The target is thioredoxin from Candidatus Bathyarchaeota archaeon.

Target sequence: MRLKEKKTLTKPGPVHVTDSNFSEVMNKNALALIDCWASWCAPCAYITPIVEELAKEYADRVFVGKLNVDENPRTANQFQVMGIPTLLIMKNGKEVDRIVGVIPKNHIEARLKKHME

Starting minibinder sequence: GIKFNSEEEKKMYYKAKKSFKKILKLFKEYKKKGSEELRKRVIREIKYFFENFPGFYMLYFYRKLRKILKLLQ

Folding the sequences together gives this model.
Amino acid sequence: MRLKEKKTLTKPGPVHVTDSNFSEVMNKNALALIDCWASWCAPCAYITPIVEELAKEYADRVFVGKLNVDENPRTANQFQVMGIPTLLIMKNGKEVDRIVGVIPKNHIEARLKKHME
Amino acid sequence: GIKFNSEEEKKMYYKAKKSFKKILKLFKEYKKKGSEELRKRVIREIKYFFENFPGFYMLYFYRKLRKILKLLQ
């Protein structure tokens, strides 16, 4: 198989994830990294460029999305997102890891790579 | 309960909680006295909290402090 045709694998940059599309995103993507943020969250801004880089670098292996917790309270509550930034690592529709707070890109990659395969 | 990725995150949470409670006490004192100096101090402490929290915002603390900041400005 040359490519699994999941639309998110061909799209550079993070994809907007919402209460309405979260289930579909989880069903279509075996491994996902979800950046939970809000517009008033200053440290969340440090994560944005890192997530943009990861979305490009891992486009063929990892769905990368952003979830605004003020606009999408049902999903934020479902996963008990109590603080931001929070990166949810989702595998086969289930949370397998999470990273709370700002950490360097290579630490995020190490956590993400543990769940590849 | 609150789940932390590390002891460092747990320490940061409790530092933020302690700072949050201090700000609430200052705001309560402002409400009693009404002094302009207390108003400015509460605003400075809230802005400092937002700027110097170590890369992590607890949603409850920040939403509460945002409301207080709007009331004072």
């Amino acid at each position: 198989m040359r490519l699994k045709e999941k639309k998110t694998l061909t799209k550079p940059g993070p994809v907007h994830v919402t209460d309405s599309n979260f289930s579909e995103v989880m069903n279509k993507n075996a491994l996902a990294l979800i950046d939970c943020w809000a517009s008033w969250c200053a440290p969340c801004a440090y994560i944005t460029p890192i997530v943009e880089e990861l979305a490009k670098e891992y486009a063929d292996r990892v769905f990368v999305g952003k979830l605004n917790v003020d606009e999408n309270p049902r999903t934020a509550n479902q996963f008990q997102v109590m603080g931001i930034p929070t990166l949810l690592i989702m595998k086969n529709g289930k949370e397998v890891d999470r990273i709370v707070g700002v950490i360097p890109k290579n630490h995020i990659e190490a956590r993400l790579k543990k769940h590849m395969e | 309960g609150i789940k932390f990725n590390s002891e460092e995150e747990k320490k940061m949470y409790y530092k933020a909680k302690k700072s949050f409670k201090k700000i609430l006490k200052l705001f309560k004192e402002y409400k009693k006295k009404g002094s302009e100096e207390l108003r400015k101090r509460v605003i400075r402490e809230i802005k400092y909290f937002f700027e110097n929290f170590p890369g992590f915002y607890m949603l409850y603390f920040y939403r509460k402090l945002r409301k207080i900041l709007k009331l004072l400005q």

All complexes described here are computed models, and the binding outcomes are predicted from them rather than measured.

The first design carries M12F, in the binder's first helix, and predicted affinity falls. Binder Met12 has no persistent contact with the target, and the phenylalanine variant cannot be placed reliably, so the contacts offer no explanation. The starting sequence remains the template, the best design so far, on which each edit is made and judged.

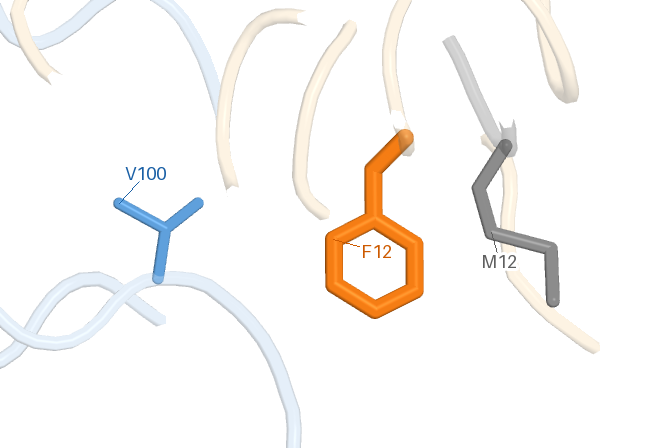
M12F is shown near target Val100, with the old side chain in gray, the new one in orange and the target residue in blue. The close-ups each come from a single predicted structure, whose polar contacts are dashed; only those that persist from model to model count as bonds in the text.

With F56Y, in the loop before the binder's third helix, predicted affinity decreases. Binder Phe56 rests against target Gly83, Val100 and Gly101, whereas the tyrosine design has no dependable binding geometry. The added hydroxyl may be hard to accommodate on this largely nonpolar patch.

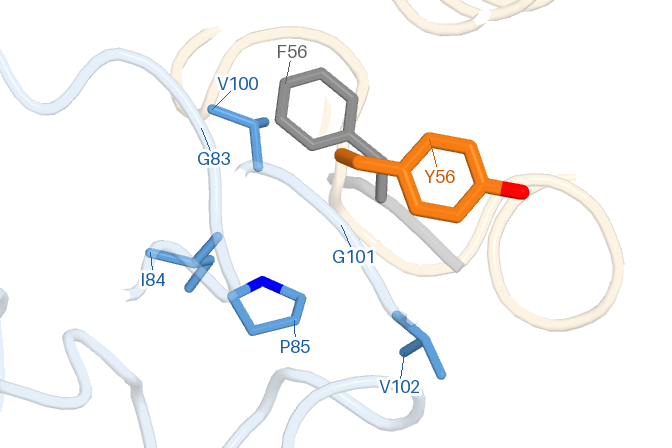
F56Y is laid onto the template's pose, beside target Gly83, Ile84, Pro85 and Val100 through Val102.

R66K, in the third helix, lowers predicted affinity. Binder Arg66 lies against target Trp40, and with lysine the pose becomes uncertain. Both residues are positively charged, which suggests that the flat guanidinium group suits the indole ring better than an amine does.

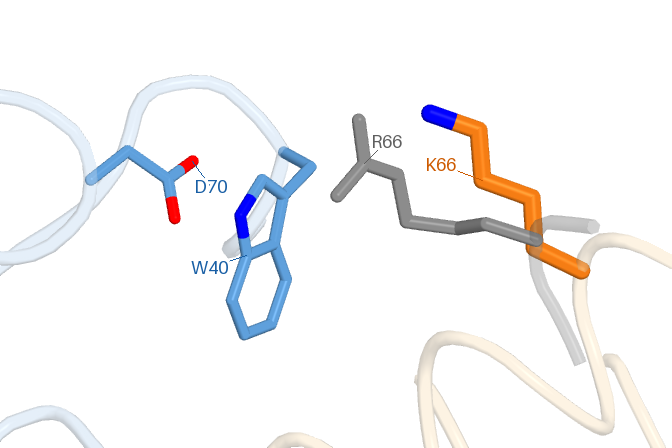
R66K is shown with target Trp40 and Asp70.

Predicted affinity falls with L59D, in the same helix. Binder Leu59 contacts target Trp40, Val69, Met82 and Ile84, and its backbone hydrogen-bonds to that of Met82. The variant yields no trustworthy complex, plausibly because burying a carboxylate among hydrophobic side chains is costly.

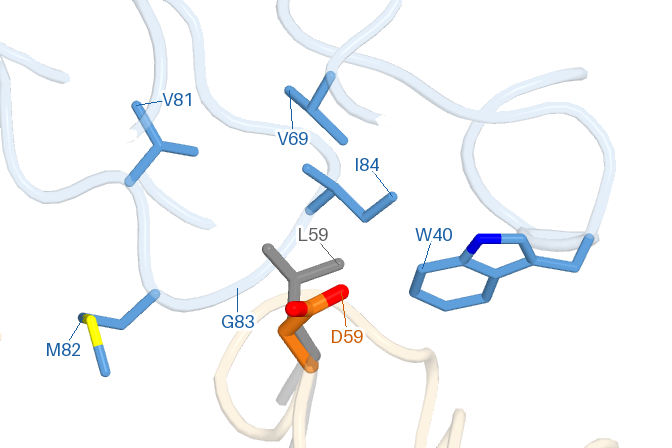
L59D is shown among target Trp40, Val69 and Val81 through Ile84.

F53H changes a binder loop residue, and predicted affinity rises. Neither ring touches the target consistently in this comparison, but binder Asn5 gains a contact with target Arg98. The smaller, more polar histidine may act indirectly, by altering how the binder settles. This design becomes the template.

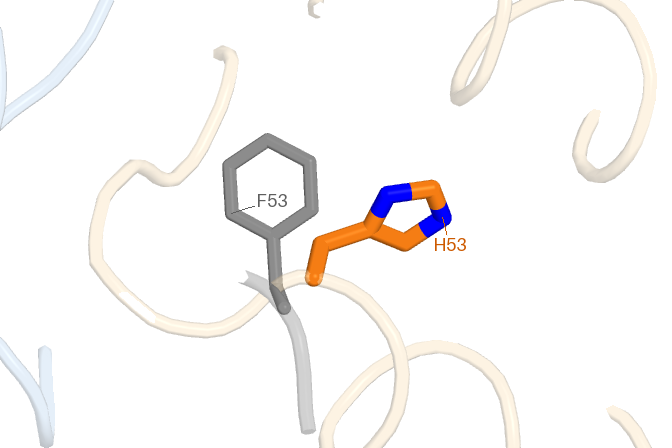
F53H is shown with no target residue close enough to be drawn.

On the new template, L59I decreases predicted affinity. Isoleucine keeps most of the leucine's neighbors but loses target Val69 and the backbone hydrogen bond to target Met82. Binder Phe56 also parts from target Gly101, and binder Arg66 from target Trp40. Branching next to the backbone probably disturbs the fit, so this site seems to select for shape as well as hydrophobicity.

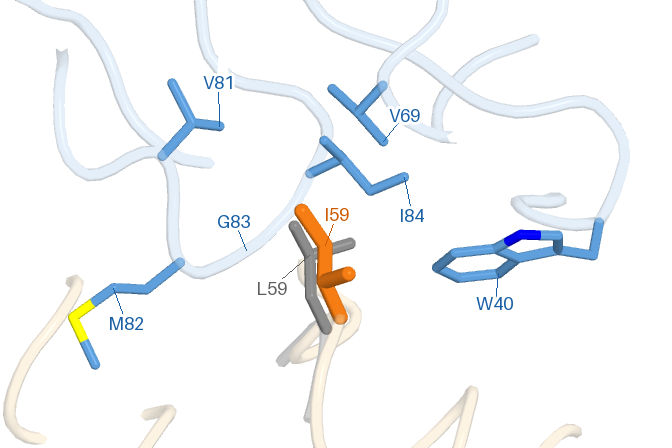
Target Trp40, Val69 and Val81 through Ile84 surround L59I.

For F56V, predicted affinity falls steeply. In the template, binder Phe56 spans target Gly83, Ile84, Val100 and Gly101, while the valine design finds no convincing placement. Valine is nonpolar too, but is probably too short to bridge these two stretches of target chain.

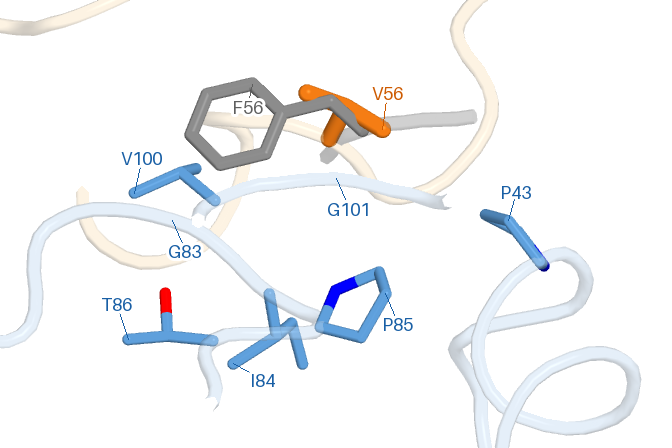
F56V is shown with target Pro43, Gly83 through Thr86, Val100 and Gly101.

The neighboring loop edit G55E lowers predicted affinity. Binder Gly55 forms a backbone-to-backbone hydrogen bond with target Val102. Glutamate loses that bond and only grazes target Pro43, Pro85, Gly101 and Val102. Having no side chain may be what lets glycine bring the two backbones together.

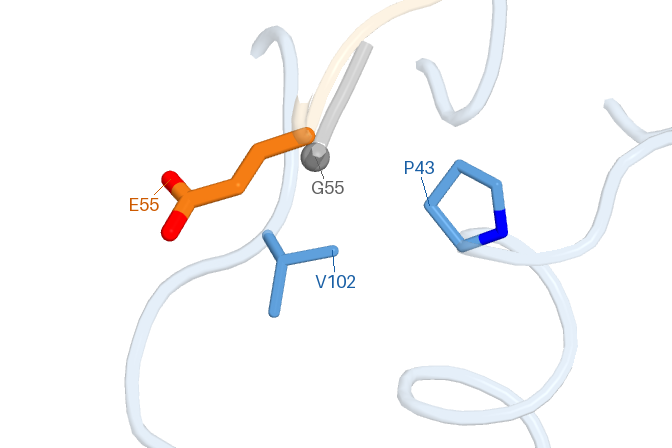
G55E appears beside target Pro43 and Val102.

Y62L, in the third helix, brings a large decrease in predicted affinity. Binder Tyr62 leans on target Trp40, and the leucine design has no well-defined pose. A broad aromatic ring seems to give the tryptophan a better partner than a branched aliphatic group.

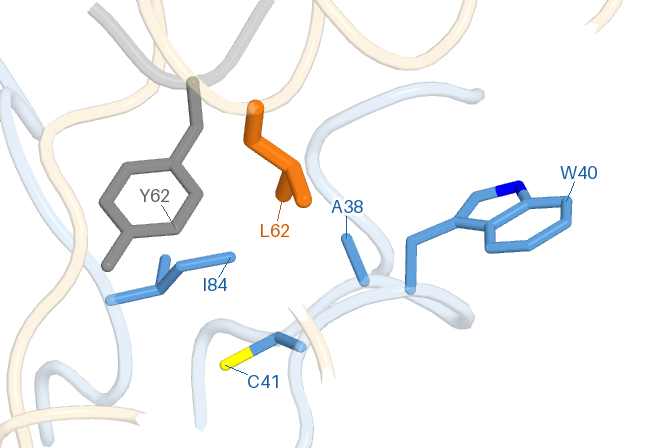
Y62L is shown with target Ala38, Trp40, Cys41 and Ile84.

One position along, R63H makes predicted affinity fall. Binder Arg63 forms a salt bridge with target Asp70 and a hydrogen bond to the backbone of target Val69. Histidine makes neither and merely brushes target Trp40 and Asp70, as might be expected of a shorter, mostly uncharged side chain.

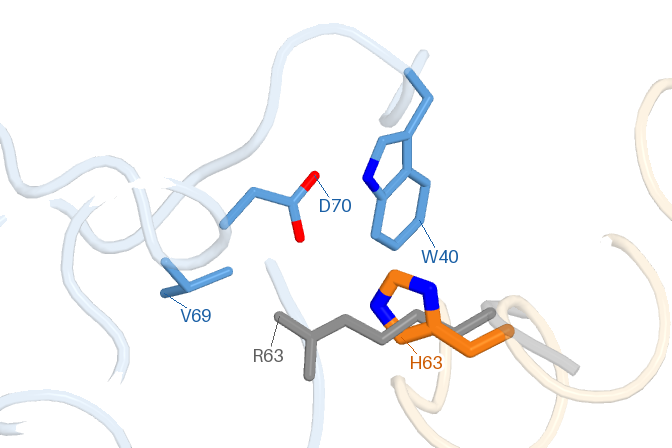
R63H is shown with target Trp40, Val69 and Asp70.

With A16S, in the first helix, predicted affinity rises sharply. Neither alanine nor serine has a lasting target contact, although binder Arg63 now also lies against target Trp40. A subtle shift of the helices is possible, but the contacts do not account for so large a gain. The template now carries F53H+A16S.

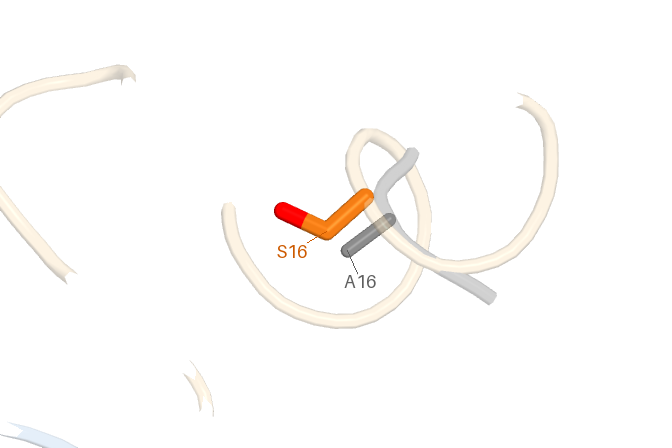
A16S is shown without target residues, none being near enough to draw.

M12F is applied again, now to this template, and predicted affinity increases greatly. Where methionine has no regular partner, binder Phe12 meets target Val100 and Gly101, and binder Phe56 extends its contacts to target Pro85. The two rings appear to cover this nonpolar surface together. The same edit lowers predicted affinity in the starting sequence, so its value depends on F53H, A16S or both. The template becomes F53H+A16S+M12F.

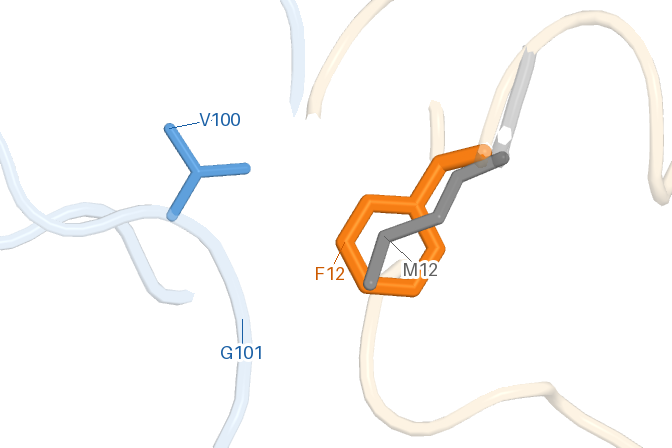
M12F is shown beside target Val100 and Gly101.

N5W, in the binder's N-terminal loop, causes a steep fall in predicted affinity. Binder Asn5 hydrogen-bonds to the backbone of target Gln80 and touches target Arg98. Tryptophan settles on target Met82 instead, while binder Phe4 and Glu9 lose their contacts with that methionine and Glu9 loses its salt bridge to target Arg98. The bulky ring apparently gains its place by displacing a small network.

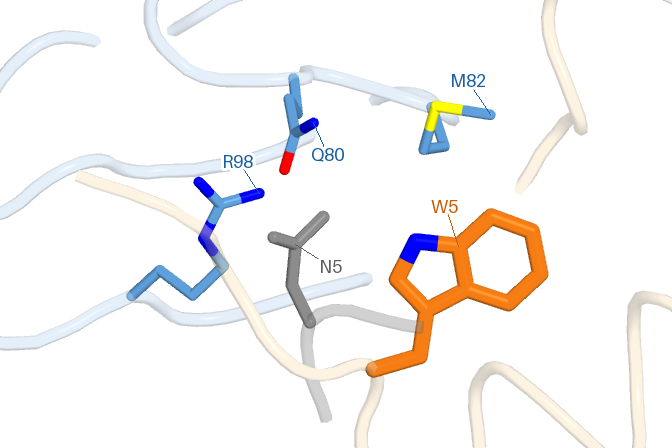
N5W is shown with target Gln80, Met82 and Arg98.

Predicted affinity decreases sharply with F56E. Binder Phe56 by now covers target Gly83, Ile84, Pro85, Val100 and Gly101, and the glutamate design cannot be positioned with confidence. A charge is probably ill suited to this surface. Taken with tyrosine and valine, the result suggests a need for a side chain that is both large and fully nonpolar.

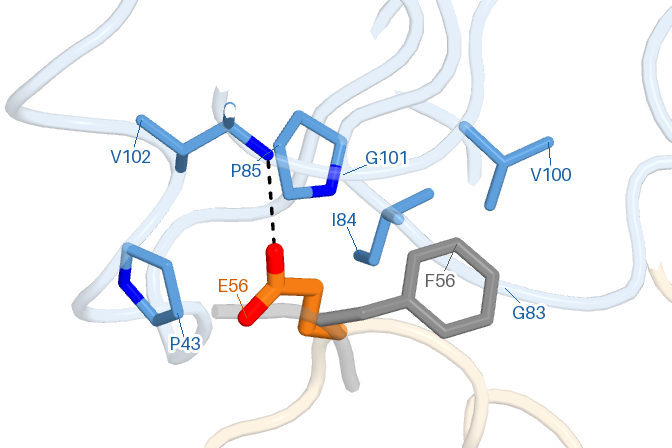
F56E is shown among target Pro43, Gly83 through Pro85 and Val100 through Val102.

E9Y, in the first helix, greatly lowers predicted affinity. Binder Glu9 lies against target Met82 and Val100 and pairs its charge with target Arg98, whereas tyrosine keeps no stable contact. Binder Asn5 lets go of target Gln80 and Arg98, and binder Phe12 leaves target Val100. A new backbone hydrogen bond between binder Gly1 and target Val102 does not compensate. The salt bridge may help hold this whole end of the binder in register.

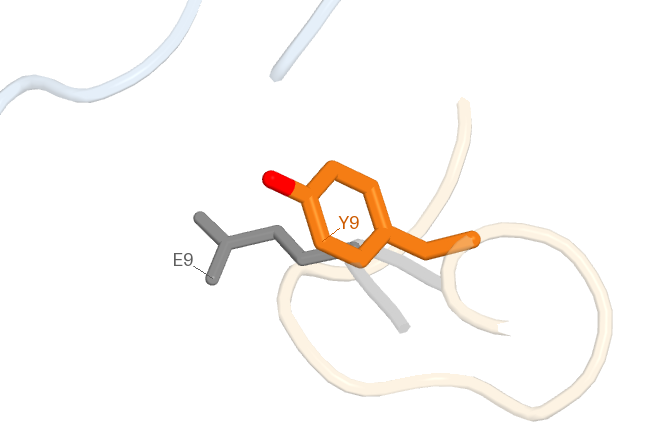
E9Y is shown with the old binder laid onto the new pose and no target residue close enough to be drawn.

With the loop edit Y57L, predicted affinity falls by a wide margin. Leucine retains the contacts with target Trp40, Cys41 and Pro43 and the backbone pairing with target Ile84, but lacks the tyrosine's hydrogen bond to the backbone of target Ala42. Binder Glu9 also loses contact with target Met82, and binder Arg63 with target Trp40. Tyrosine likely helps orient the loop in a way that nonpolar contact alone cannot.

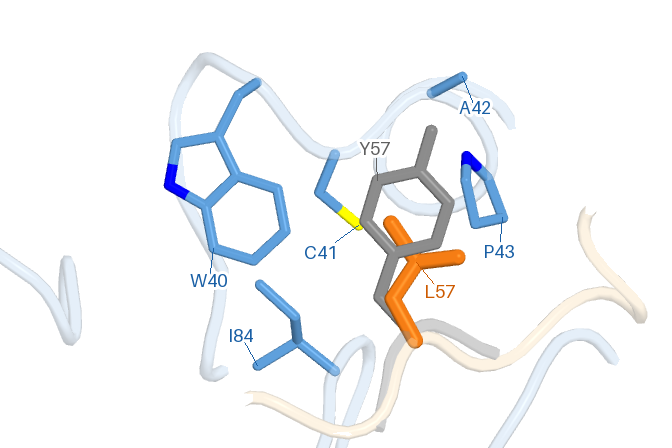
Y57L is shown with target Trp40 through Pro43 and Ile84.

R63V produces a large decrease in predicted affinity. Valine still touches target Trp40, but the salt bridge to target Asp70 and the hydrogen bond to target Val69 are gone. Histidine forfeits the same bonds, so arginine's reach and charge are the likely assets here.

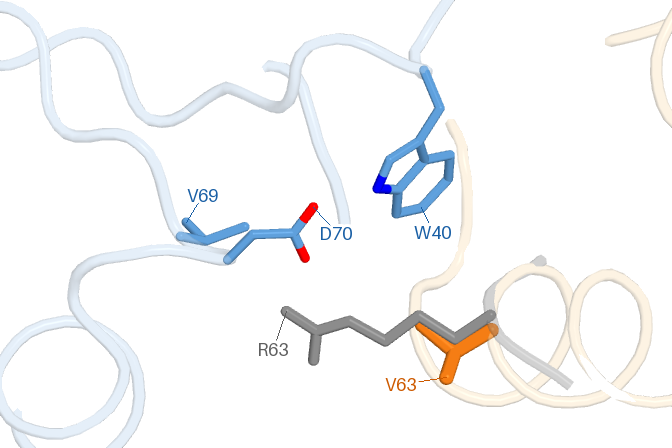
R63V appears with target Trp40, Val69 and Asp70.

The best design overall is F53H+A16S+M12F, with a predicted affinity far above that of the start and a confidently modeled interface.

Final sequence: GIKFNSEEEKKFYYKSKKSFKKILKLFKEYKKKGSEELRKRVIREIKYFFENHPGFYMLYFYRKLRKILKLLQ

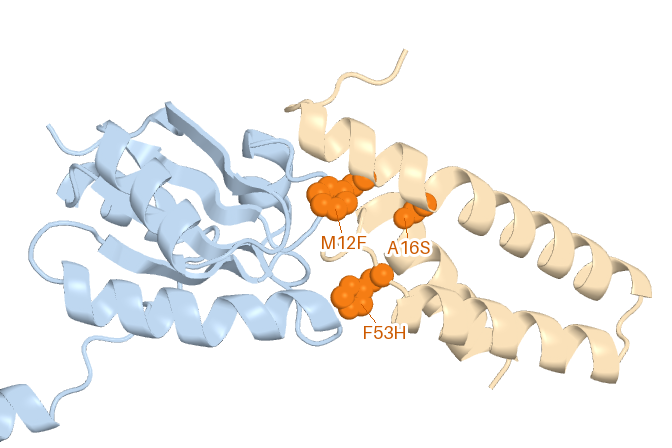
The whole final complex is shown with the target in pale blue, the binder in pale orange and the side chains that differ from the start as orange spheres.

The predictions favor a binder whose residues 55 to 59 lie closely along the target's loops, making backbone hydrogen bonds to target Val102, Ile84 and Met82. In this binder segment they prefer glycine at 55 for close approach, a large nonpolar ring at 56, a hydrogen-bonding tyrosine at 57 and the shape of leucine at 59. Target Trp40 is a hub, surrounded by binder Phe50, Tyr57, Leu59, Tyr62, Arg63 and Arg66. Here the models favor an aromatic ring at binder position 62 and arginine at 63 and 66, with Arg63 also reaching target Asp70.

Toward the binder's N-terminus, they favor a compact polar Asn5 and an acidic Glu9 facing target Arg98. Binder Phe12 adds cover over target Val100 and Gly101 when accompanied by binder Ser16 and His53, the latter touching target Pro43 in the final model. The predictions argue against charge or added polarity at binder positions 56 and 59, smaller aliphatic replacements for the rings at 56, 57 and 62, bulky rings at 5 and 9, and any edit that gives up either salt bridge.